# Side-chain replacements in a minibinder against an ArsR-family regulator

The target was an ArsR-family transcriptional regulator from Maricaulaceae.

Target sequence: MNDHDAATRLSTLAHDVRLRVFRTVMSAGPAGMPASKIADAVEISRNNLSAHLNIFLQAGLMDVEPSGRQRIYRINLTAVSDTIGYLVADCCQGHPEVCDALGKHLRTSC

Starting binder sequence: SSMEEIRERAARILRELIEEMERAGERGELYRILRRLLRAIESGRIESEELIAVAIALAEAFYEYFEEESSS

This is the structural model for those sequences.
Amino acid sequence: MNDHDAATRLSTLAHDVRLRVFRTVMSAGPAGMPASKIADAVEISRNNLSAHLNIFLQAGLMDVEPSGRQRIYRINLTAVSDTIGYLVADCCQGHPEVCDALGKHLRTSC
Amino acid sequence: SSMEEIRERAARILRELIEEMERAGERGELYRILRRLLRAIESGRIESEELIAVAIALAEAFYEYFEEESSS
């Protein structure tokens, strides 16, 4: 993940409403959550929520999948892993197996 | 100062998550990432209150998703 992608994702999350949305969808686990339930839990309008969800989709922090008439949103776990790895931008400390695993998700250097 | 209090609270949250992983015997890659994040917060490498809040939210996302994966 390059600096631009990291900045986009961190900026997306550095917003009080979006953090509440993110945590709400996170609480649903891998099954995800339909937009109507997210709006109810965060207590914002569907239009306001739709703008925020689009920002998450553009940043790659969430995925969306249709399920009947609903759209189900879930956390993109790879994007979360990449973003945490960027924040800790550290060498693998001589552990090649850690570098191999992180290297698949990180583009940072020591 | 207010920034030091934010760091202390964030570090407490991460330590609790890490300890729960240790009690569960989970010491894989996610565990190592969370420990590195804790060190980054404690060392002051993450200097923004907003970024610390983001880091905590991301850590909690890992923990909850990891737990959901394990229980399914």

All structures and outcomes described here are computed predictions, not laboratory measurements.

## 1. R45Y/A57P

The predicted binding of R45Y/A57P was likely weaker than that of the parent sequence, meaning the best design so far. Binder R45, in a loop, had grazed target V88, A89 and D90, while A57 in helix 3 had lain near target L19, F22 and M26. The variant could not be placed reliably and was dropped. Proline disrupts helical hydrogen bonding, making A57P the likelier cause.

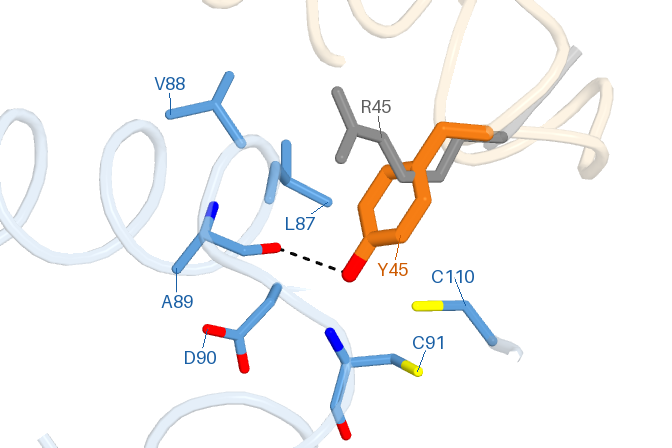
R45Y beside target V88, A89 and D90, with the old side chain gray, the new one orange and target residues blue. In every panel, a dashed line is a polar contact in that particular model; a bond that most other predictions lack is treated as absent in the text.

## 2. R36E/R39K/R45T/A53Q

With R36E/R39K/R45T/A53Q, modelled binding held steady. Binder position 36, in helix 2, rested against target V88 despite the charge reversal, suggesting that the contact relied on the side chain's carbon stem. Binder K39 and T45 had no lasting partners, and Q53 only brushed target L19 and R23. None of the replacements was kept.

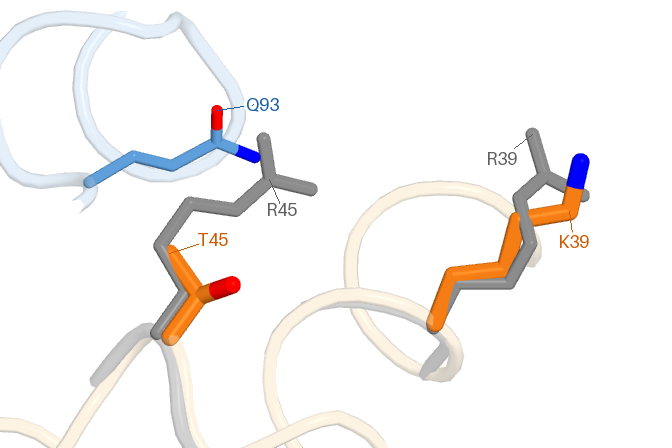
R45T and R39K, shown with target Q93.

## 3. L37F/L51I

All told, L37F/L51I was predicted to bind more weakly. Binder L37 in helix 2 had packed against target V88, and L51 in helix 3 had just reached target L10. No dependable complex emerged, and the design was discarded. Both positions stayed hydrophobic, so shape was the probable difficulty, whether the ring at 37 or the branch near the backbone at 51.

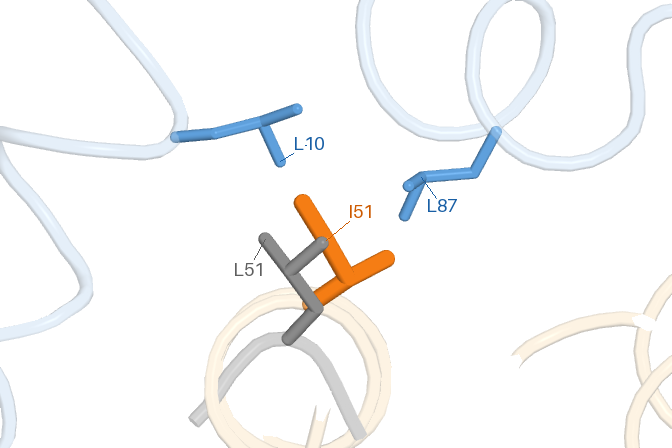
L51I beside target L10 and L87.

## 4. F62R/Y65I

The F62R/Y65I design was expected to bind less tightly than the parent sequence. In helix 3, binder F62 had covered target L77, S81 and I84. Binder Y65 had lain against target G29, P30, I75 and L77, hydrogen bonding to the backbone of G29 and I75. The variant's placement was uncertain and it was rejected. A charge on a largely nonpolar patch and the loss of tyrosine's ring and hydroxyl could each have been costly.

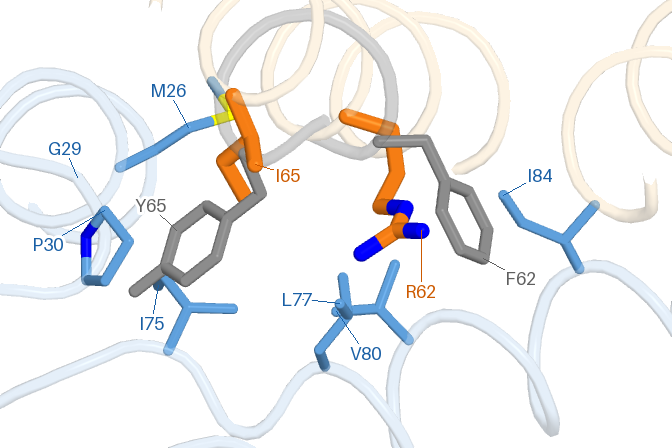
Y65I and F62R among target G29, P30, I75, L77 and I84.

## 5. L37I/E64H

A binder carrying L37I/E64H was predicted to track the parent sequence closely. Binder I37 met target I84 as well as V88, whereas H64 in helix 3 kept only a glancing contact with target M26. Elsewhere, binder R36 gained a hydrogen bond to the target V88 backbone, and binder I46 reached target L87. These shifts brought no net benefit, and the parent sequence stood.

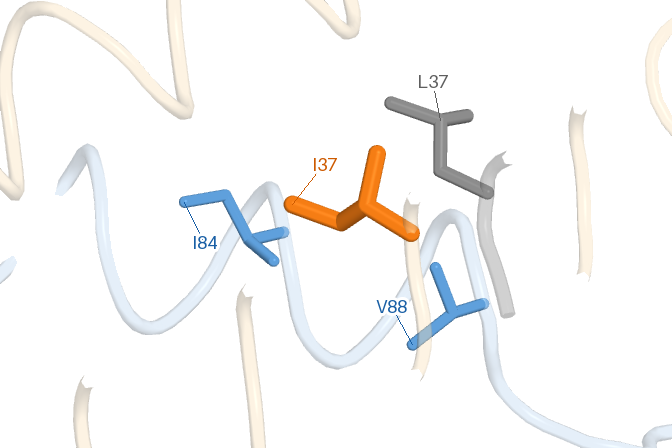
L37I next to target I84 and V88.

## 6. A55F/E68M

For A55F/E68M, the computed interface was likely worse than that of the parent sequence. In helix 3, binder A55 had skimmed target L87, and E68 had leaned on target P30. The variant found no convincing position and was set aside. Phenylalanine may have needed more room than alanine's site offered, although its effect was not separated from that of E68M.

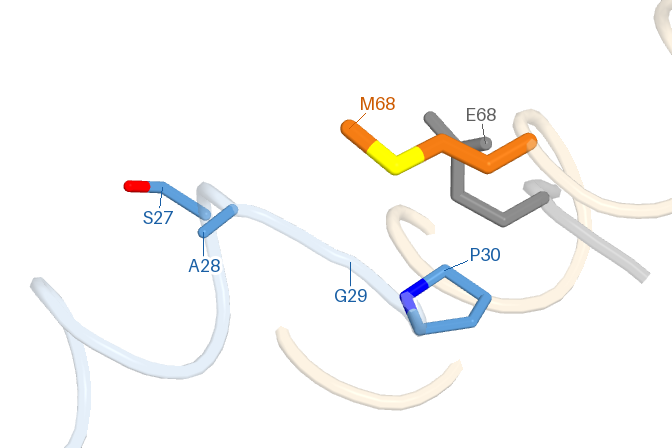
E68M near target S27, A28, G29 and P30.

## 7. L37G/R39K/A59R/F62Y

When L37G/R39K/A59R/F62Y was tried, predicted binding dropped. Glycine removed the binder side chain that had met target V88. Arginine at 59 brought charge near target I84, and tyrosine at 62 added a hydroxyl to the ring facing target L77 and I84. Binder R39 had lacked a steady partner. Poorer nonpolar packing was a plausible cause, but there was no trustworthy complex to confirm it. The design was not retained.

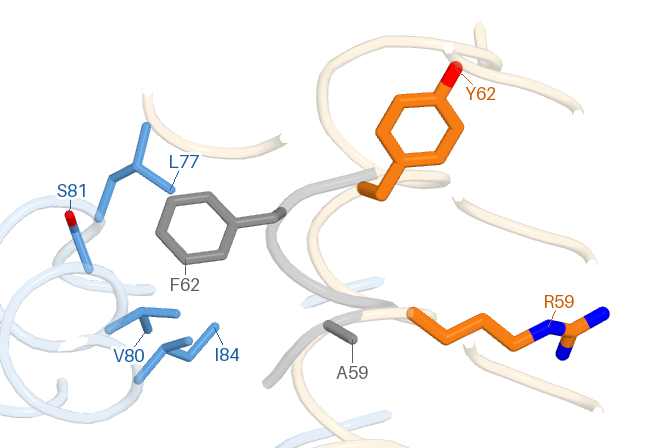
F62Y and A59R with target L77, V80, S81 and I84.

## 8. E29F/R36Y

Overall, E29F/R36Y bound more weakly in the prediction. In helix 2, binder E29 had made no persistent target contact, and R36 had rested on target V88. Both exchanged a charged side chain for an aromatic one. The variant had no reliable binding arrangement and was dropped; the earlier contacts did not explain the loss.

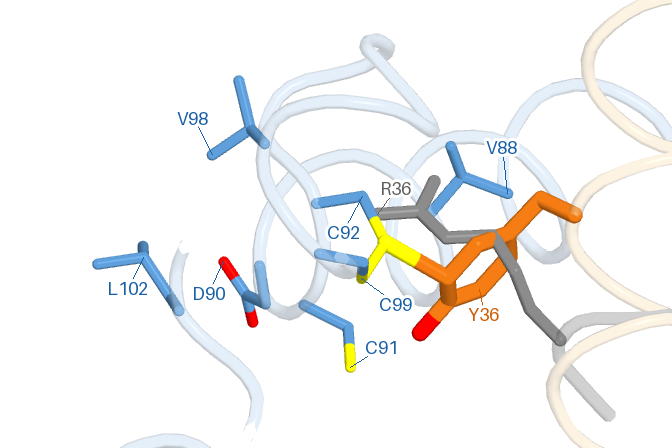
R36Y near target V88, D90, C91 and C92.

## 9. L51F/E68A

The L51F/E68A design was predicted to bind far more tightly than the parent sequence. Where leucine had only grazed target L10, binder F51 nestled among target L10, A14, L102, H105 and L106. Binder A68 gave up the contact with target P30, and F62 lost its packing on target L77.

The broad phenyl ring probably drove the gain by filling a largely hydrophobic site that leucine had scarcely reached, although neither replacement was tested alone. Both were carried forward.

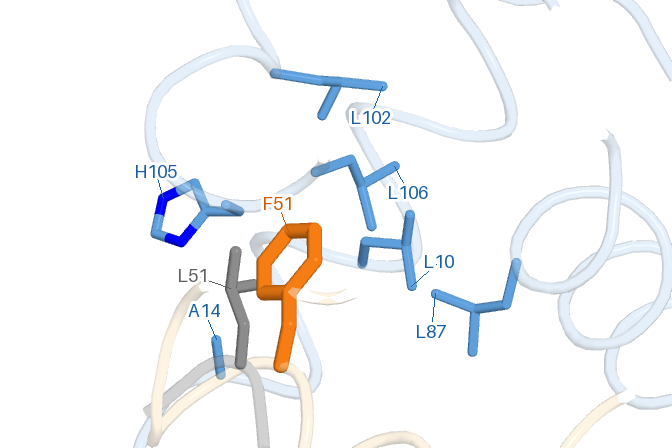
L51F among target L10, A14, L102, H105 and L106.

## 10. A61G/S72Q

With A61G/S72Q included, the binder was expected to outbind the parent sequence by a wide margin. Binder A61 in helix 3 had pressed against target F22 and M26, whereas G61 only brushed target R23 and M26. The terminal Q72 made light new contacts with target A28 and A31. Further away, binder A40 settled on target V88 and binder R45 hydrogen bonded to the backbone of target Y86 and L87, while binder L58 lost target V80 and T83.

Removing a methyl group may have let the binder seat itself differently, though the glutamine could also have contributed. Both replacements entered the parent sequence.

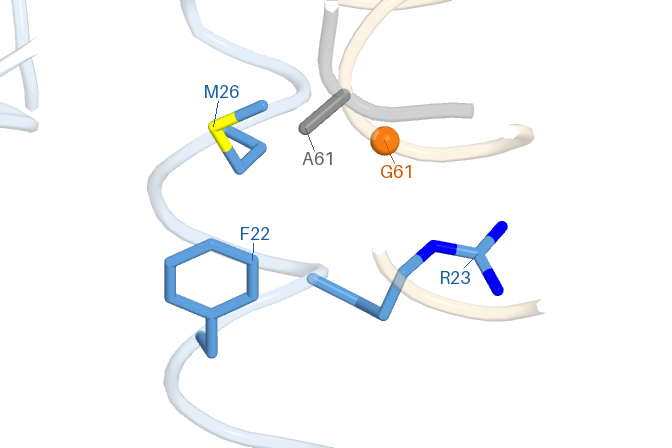
A61G opposite target F22, R23 and M26.

## 11. F51W/A55Y

The modelled interface for F51W/A55Y was likely far worse than that of the parent sequence. Binder F51 had been surrounded by target L10, A14, L87, L102, H105 and L106, with binder A55 also close to L87. The variant could not be positioned with confidence and was discarded. Enlarging side chains one helical turn apart probably caused crowding, consistent with design 6, which also put a ring at 55.

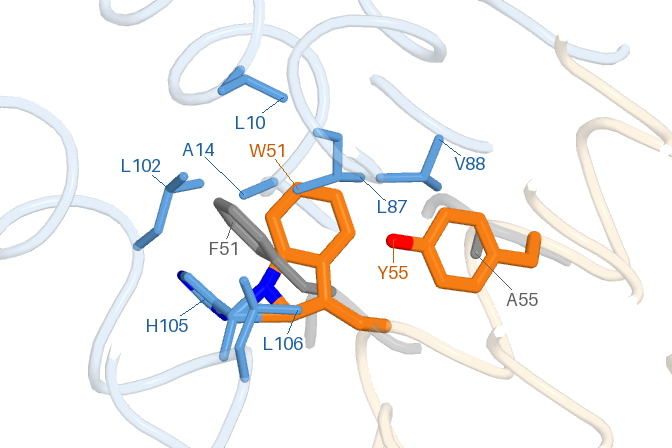
F51W and A55Y with target L10, A14, L87 and L106.

## 12. R36L/A53K/A57G/F62L

With R36L/A53K/A57G/F62L, computed binding rose. Binder L36 preserved the packing on target V88, and K53 stayed at the fringe of target L19. Binder A57 had packed against L19; as glycine, it instead formed a hydrogen bond from its backbone to target R23. Binder L62 kept the phenylalanine's contacts with target M26 and V80 but lost L77 and I84.

Smaller side chains at 57 and 62 may have let helix 3 approach more closely, but no single replacement could be credited. All four were kept.

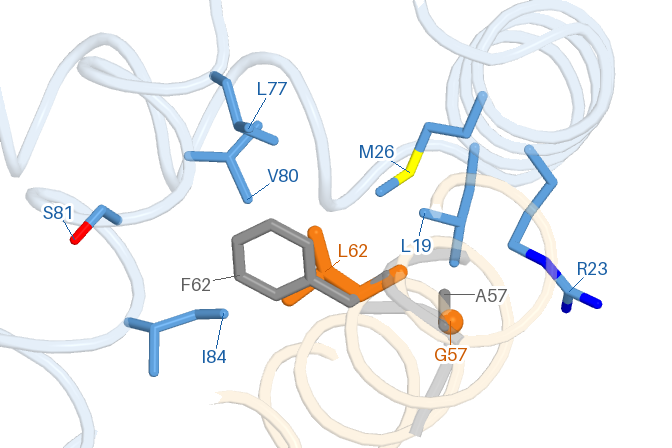
F62L and A57G with target L19, R23, M26 and V80.

## 13. R39M/R45K

On balance, R39M/R45K was predicted to bind no differently. Binder R45, by now sharing a backbone hydrogen bond with target R107, gave way to a lysine lying against target D90. Binder M39 grazed target C91, and L36 also gained contact there. Binder F66 reached target L106, while L58 lost target I84. The rearrangement offered no advantage and was not adopted.

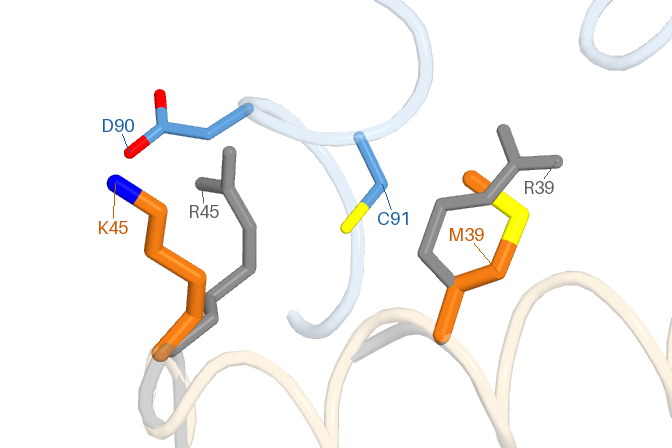
R45K and R39M beside target D90 and C91.

## 14. R45T/E47Q/G61R/E64F

The R45T/E47Q/G61R/E64F design was expected to bind far less tightly than the parent sequence. Binder loop residues R45 and E47 had paired their backbones with those of target R107 and H105, respectively. Binder G61 had lain near target R23 and M26, and E64 had formed a salt bridge with R23 while touching target S27.

No credible complex was obtained, and the design was rejected. Arginine at 61 plausibly forced bulk and positive charge against target R23 just as E64F removed an opposite charge, though the loop replacements may also have mattered.

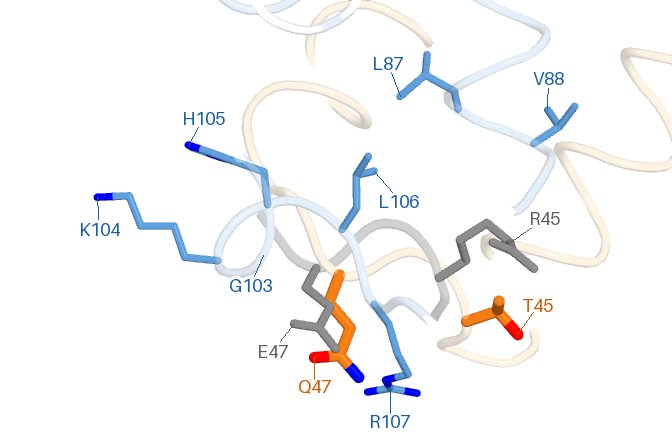
R45T and E47Q alongside target H105, L106 and R107.

## 15. M21L/S43R

A binder containing M21L/S43R stayed close to the parent sequence in predicted affinity. Binder position 21, in helix 1, had no steady target contact with either side chain. Binder S43, at the end of helix 2, had made a backbone hydrogen bond to target R107, whereas R43 merely skimmed target C91. That bond appeared dispensable, and neither replacement was kept.

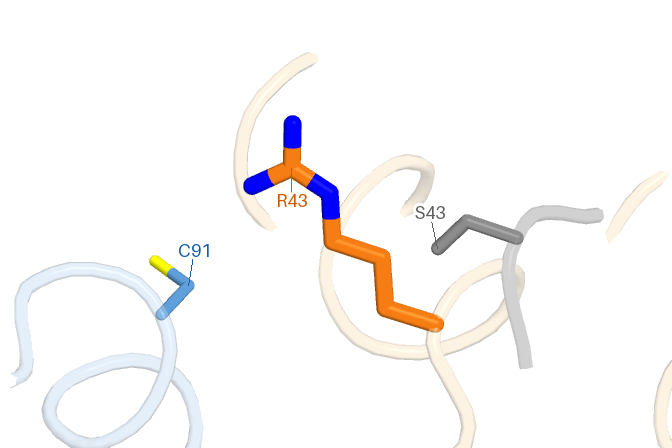
S43R near target C91.

## 16. S43R/E64D

For S43R/E64D, predicted binding was likely equal to that of the parent sequence. This time binder R43 retained the backbone hydrogen bond to target R107. The shorter D64 still touched target S27 but lost the salt bridge to target R23, perhaps at little cost because binder E60 offered another acidic partner. The parent sequence was unchanged.

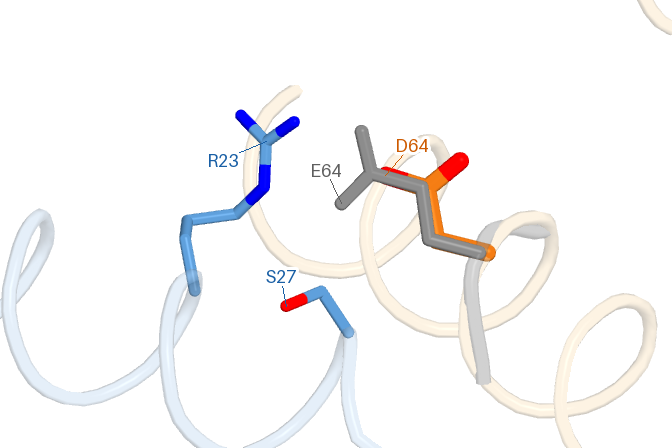
E64D with target R23 and S27.

## 17. S43R/R45K

When S43R/R45K was tried, modelled binding remained level. Both binder positions lost their backbone hydrogen bonds to target R107. Binder R43 found no lasting partner, and K45 lay against target D90 and C91. As in design 13, the loop seemed able to trade one set of contacts for another. The pair was not carried forward.

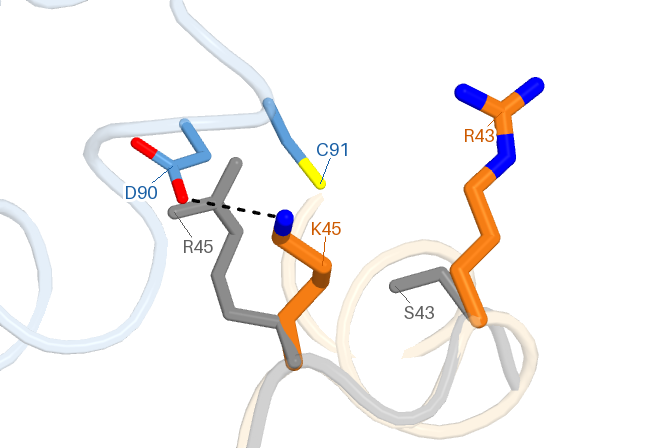
R45K and S43R beside target D90 and C91.

## 18. G44R/E60I

Taken together, G44R/E60I made no appreciable difference to predicted binding. Binder loop position 44 remained in light contact with target R107. In helix 3, I60 still packed against target R23 but could not form the glutamate's salt bridge, suggesting that this charge pair was not essential. The parent sequence was retained.

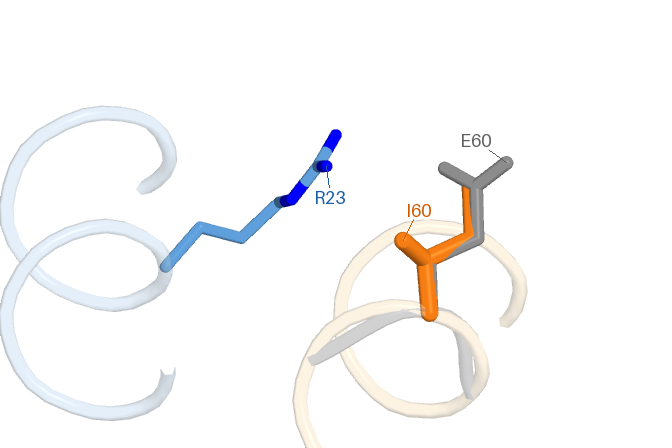
E60I next to target R23.

## 19. F51Y/E60R

The F51Y/E60R design was computed to bind about as tightly as the parent sequence. Binder Y51 kept target L10 and A14 and packed against L87 in place of H105 and L106. Binder R60 stayed against target R23 despite their like charges. A similarly sized ring apparently sufficed at 51, and position 60 again seemed tolerant. Neither replacement was adopted.

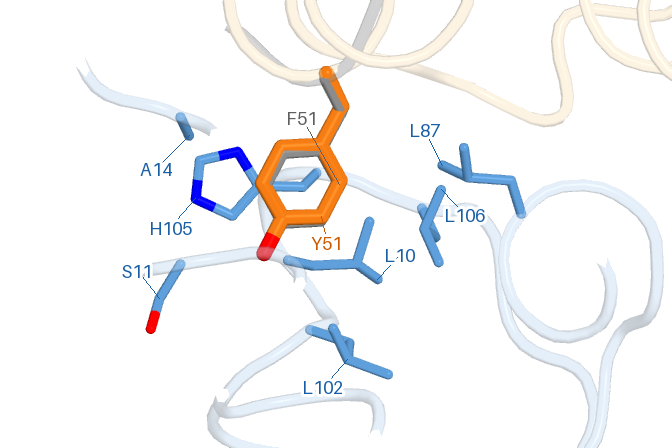
F51Y among target L10, A14, L87, H105 and L106.

## The best design and what the target favors

Design 12 was the best overall, with a confidently modelled interface and far better predicted binding than the start. It carried R36L/L51F/A53K/A57G/A61G/F62L/E68A/S72Q.

Final sequence: SSMEEIRERAARILRELIEEMERAGERGELYRILRLLLRAIESGRIESEEFIKVAIGLAEGLYEYFEAESSQ

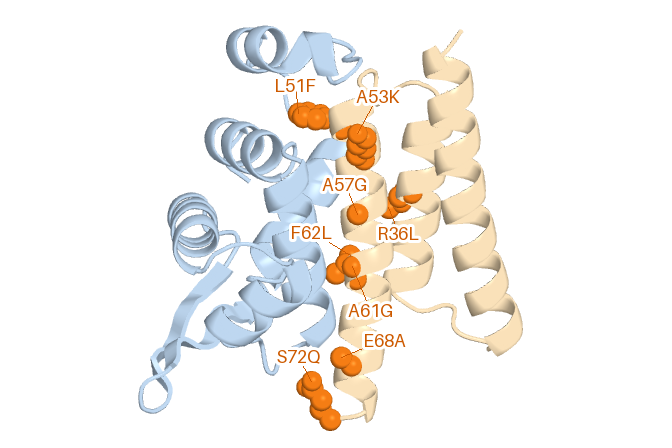
The final complex, with the target pale blue, the binder pale orange and side chains that differ from the start as orange spheres.

The predictions favored a mostly nonpolar binding face with carefully sized side chains. Binder I33, L36, L37 and A40 covered target I84 and V88, while V54, L58 and L62 spanned target L13, A14, F22, M26 and V80. Binder Y65 lay across target M26, G29, P30 and L77. At binder position 51, facing target L10 and A14, phenylalanine was favored and tyrosine tolerated. Glycine was favored at 57 and 61, where helix 3 passed target R23 and M26. These preferences were inferred from replacements made in groups.

Polar contacts were more negotiable. The binder loop hydrogen bonded to target H105 and R107 but accepted replacements at 43, 44 and 45, and either salt bridge from binder E60 or E64 to target R23 could be given up while the other acidic residue remained.

The predictions argued against proline at binder position 57, aromatic rings at 55, arginine at 59, 61 or 62, and glycine or phenylalanine at 37. Tryptophan or isoleucine at 51, phenylalanine at 29 or 64, tyrosine at 36 or 62, and the loss of Y65 also appeared only in designs predicted to bind more weakly, although none was tested alone.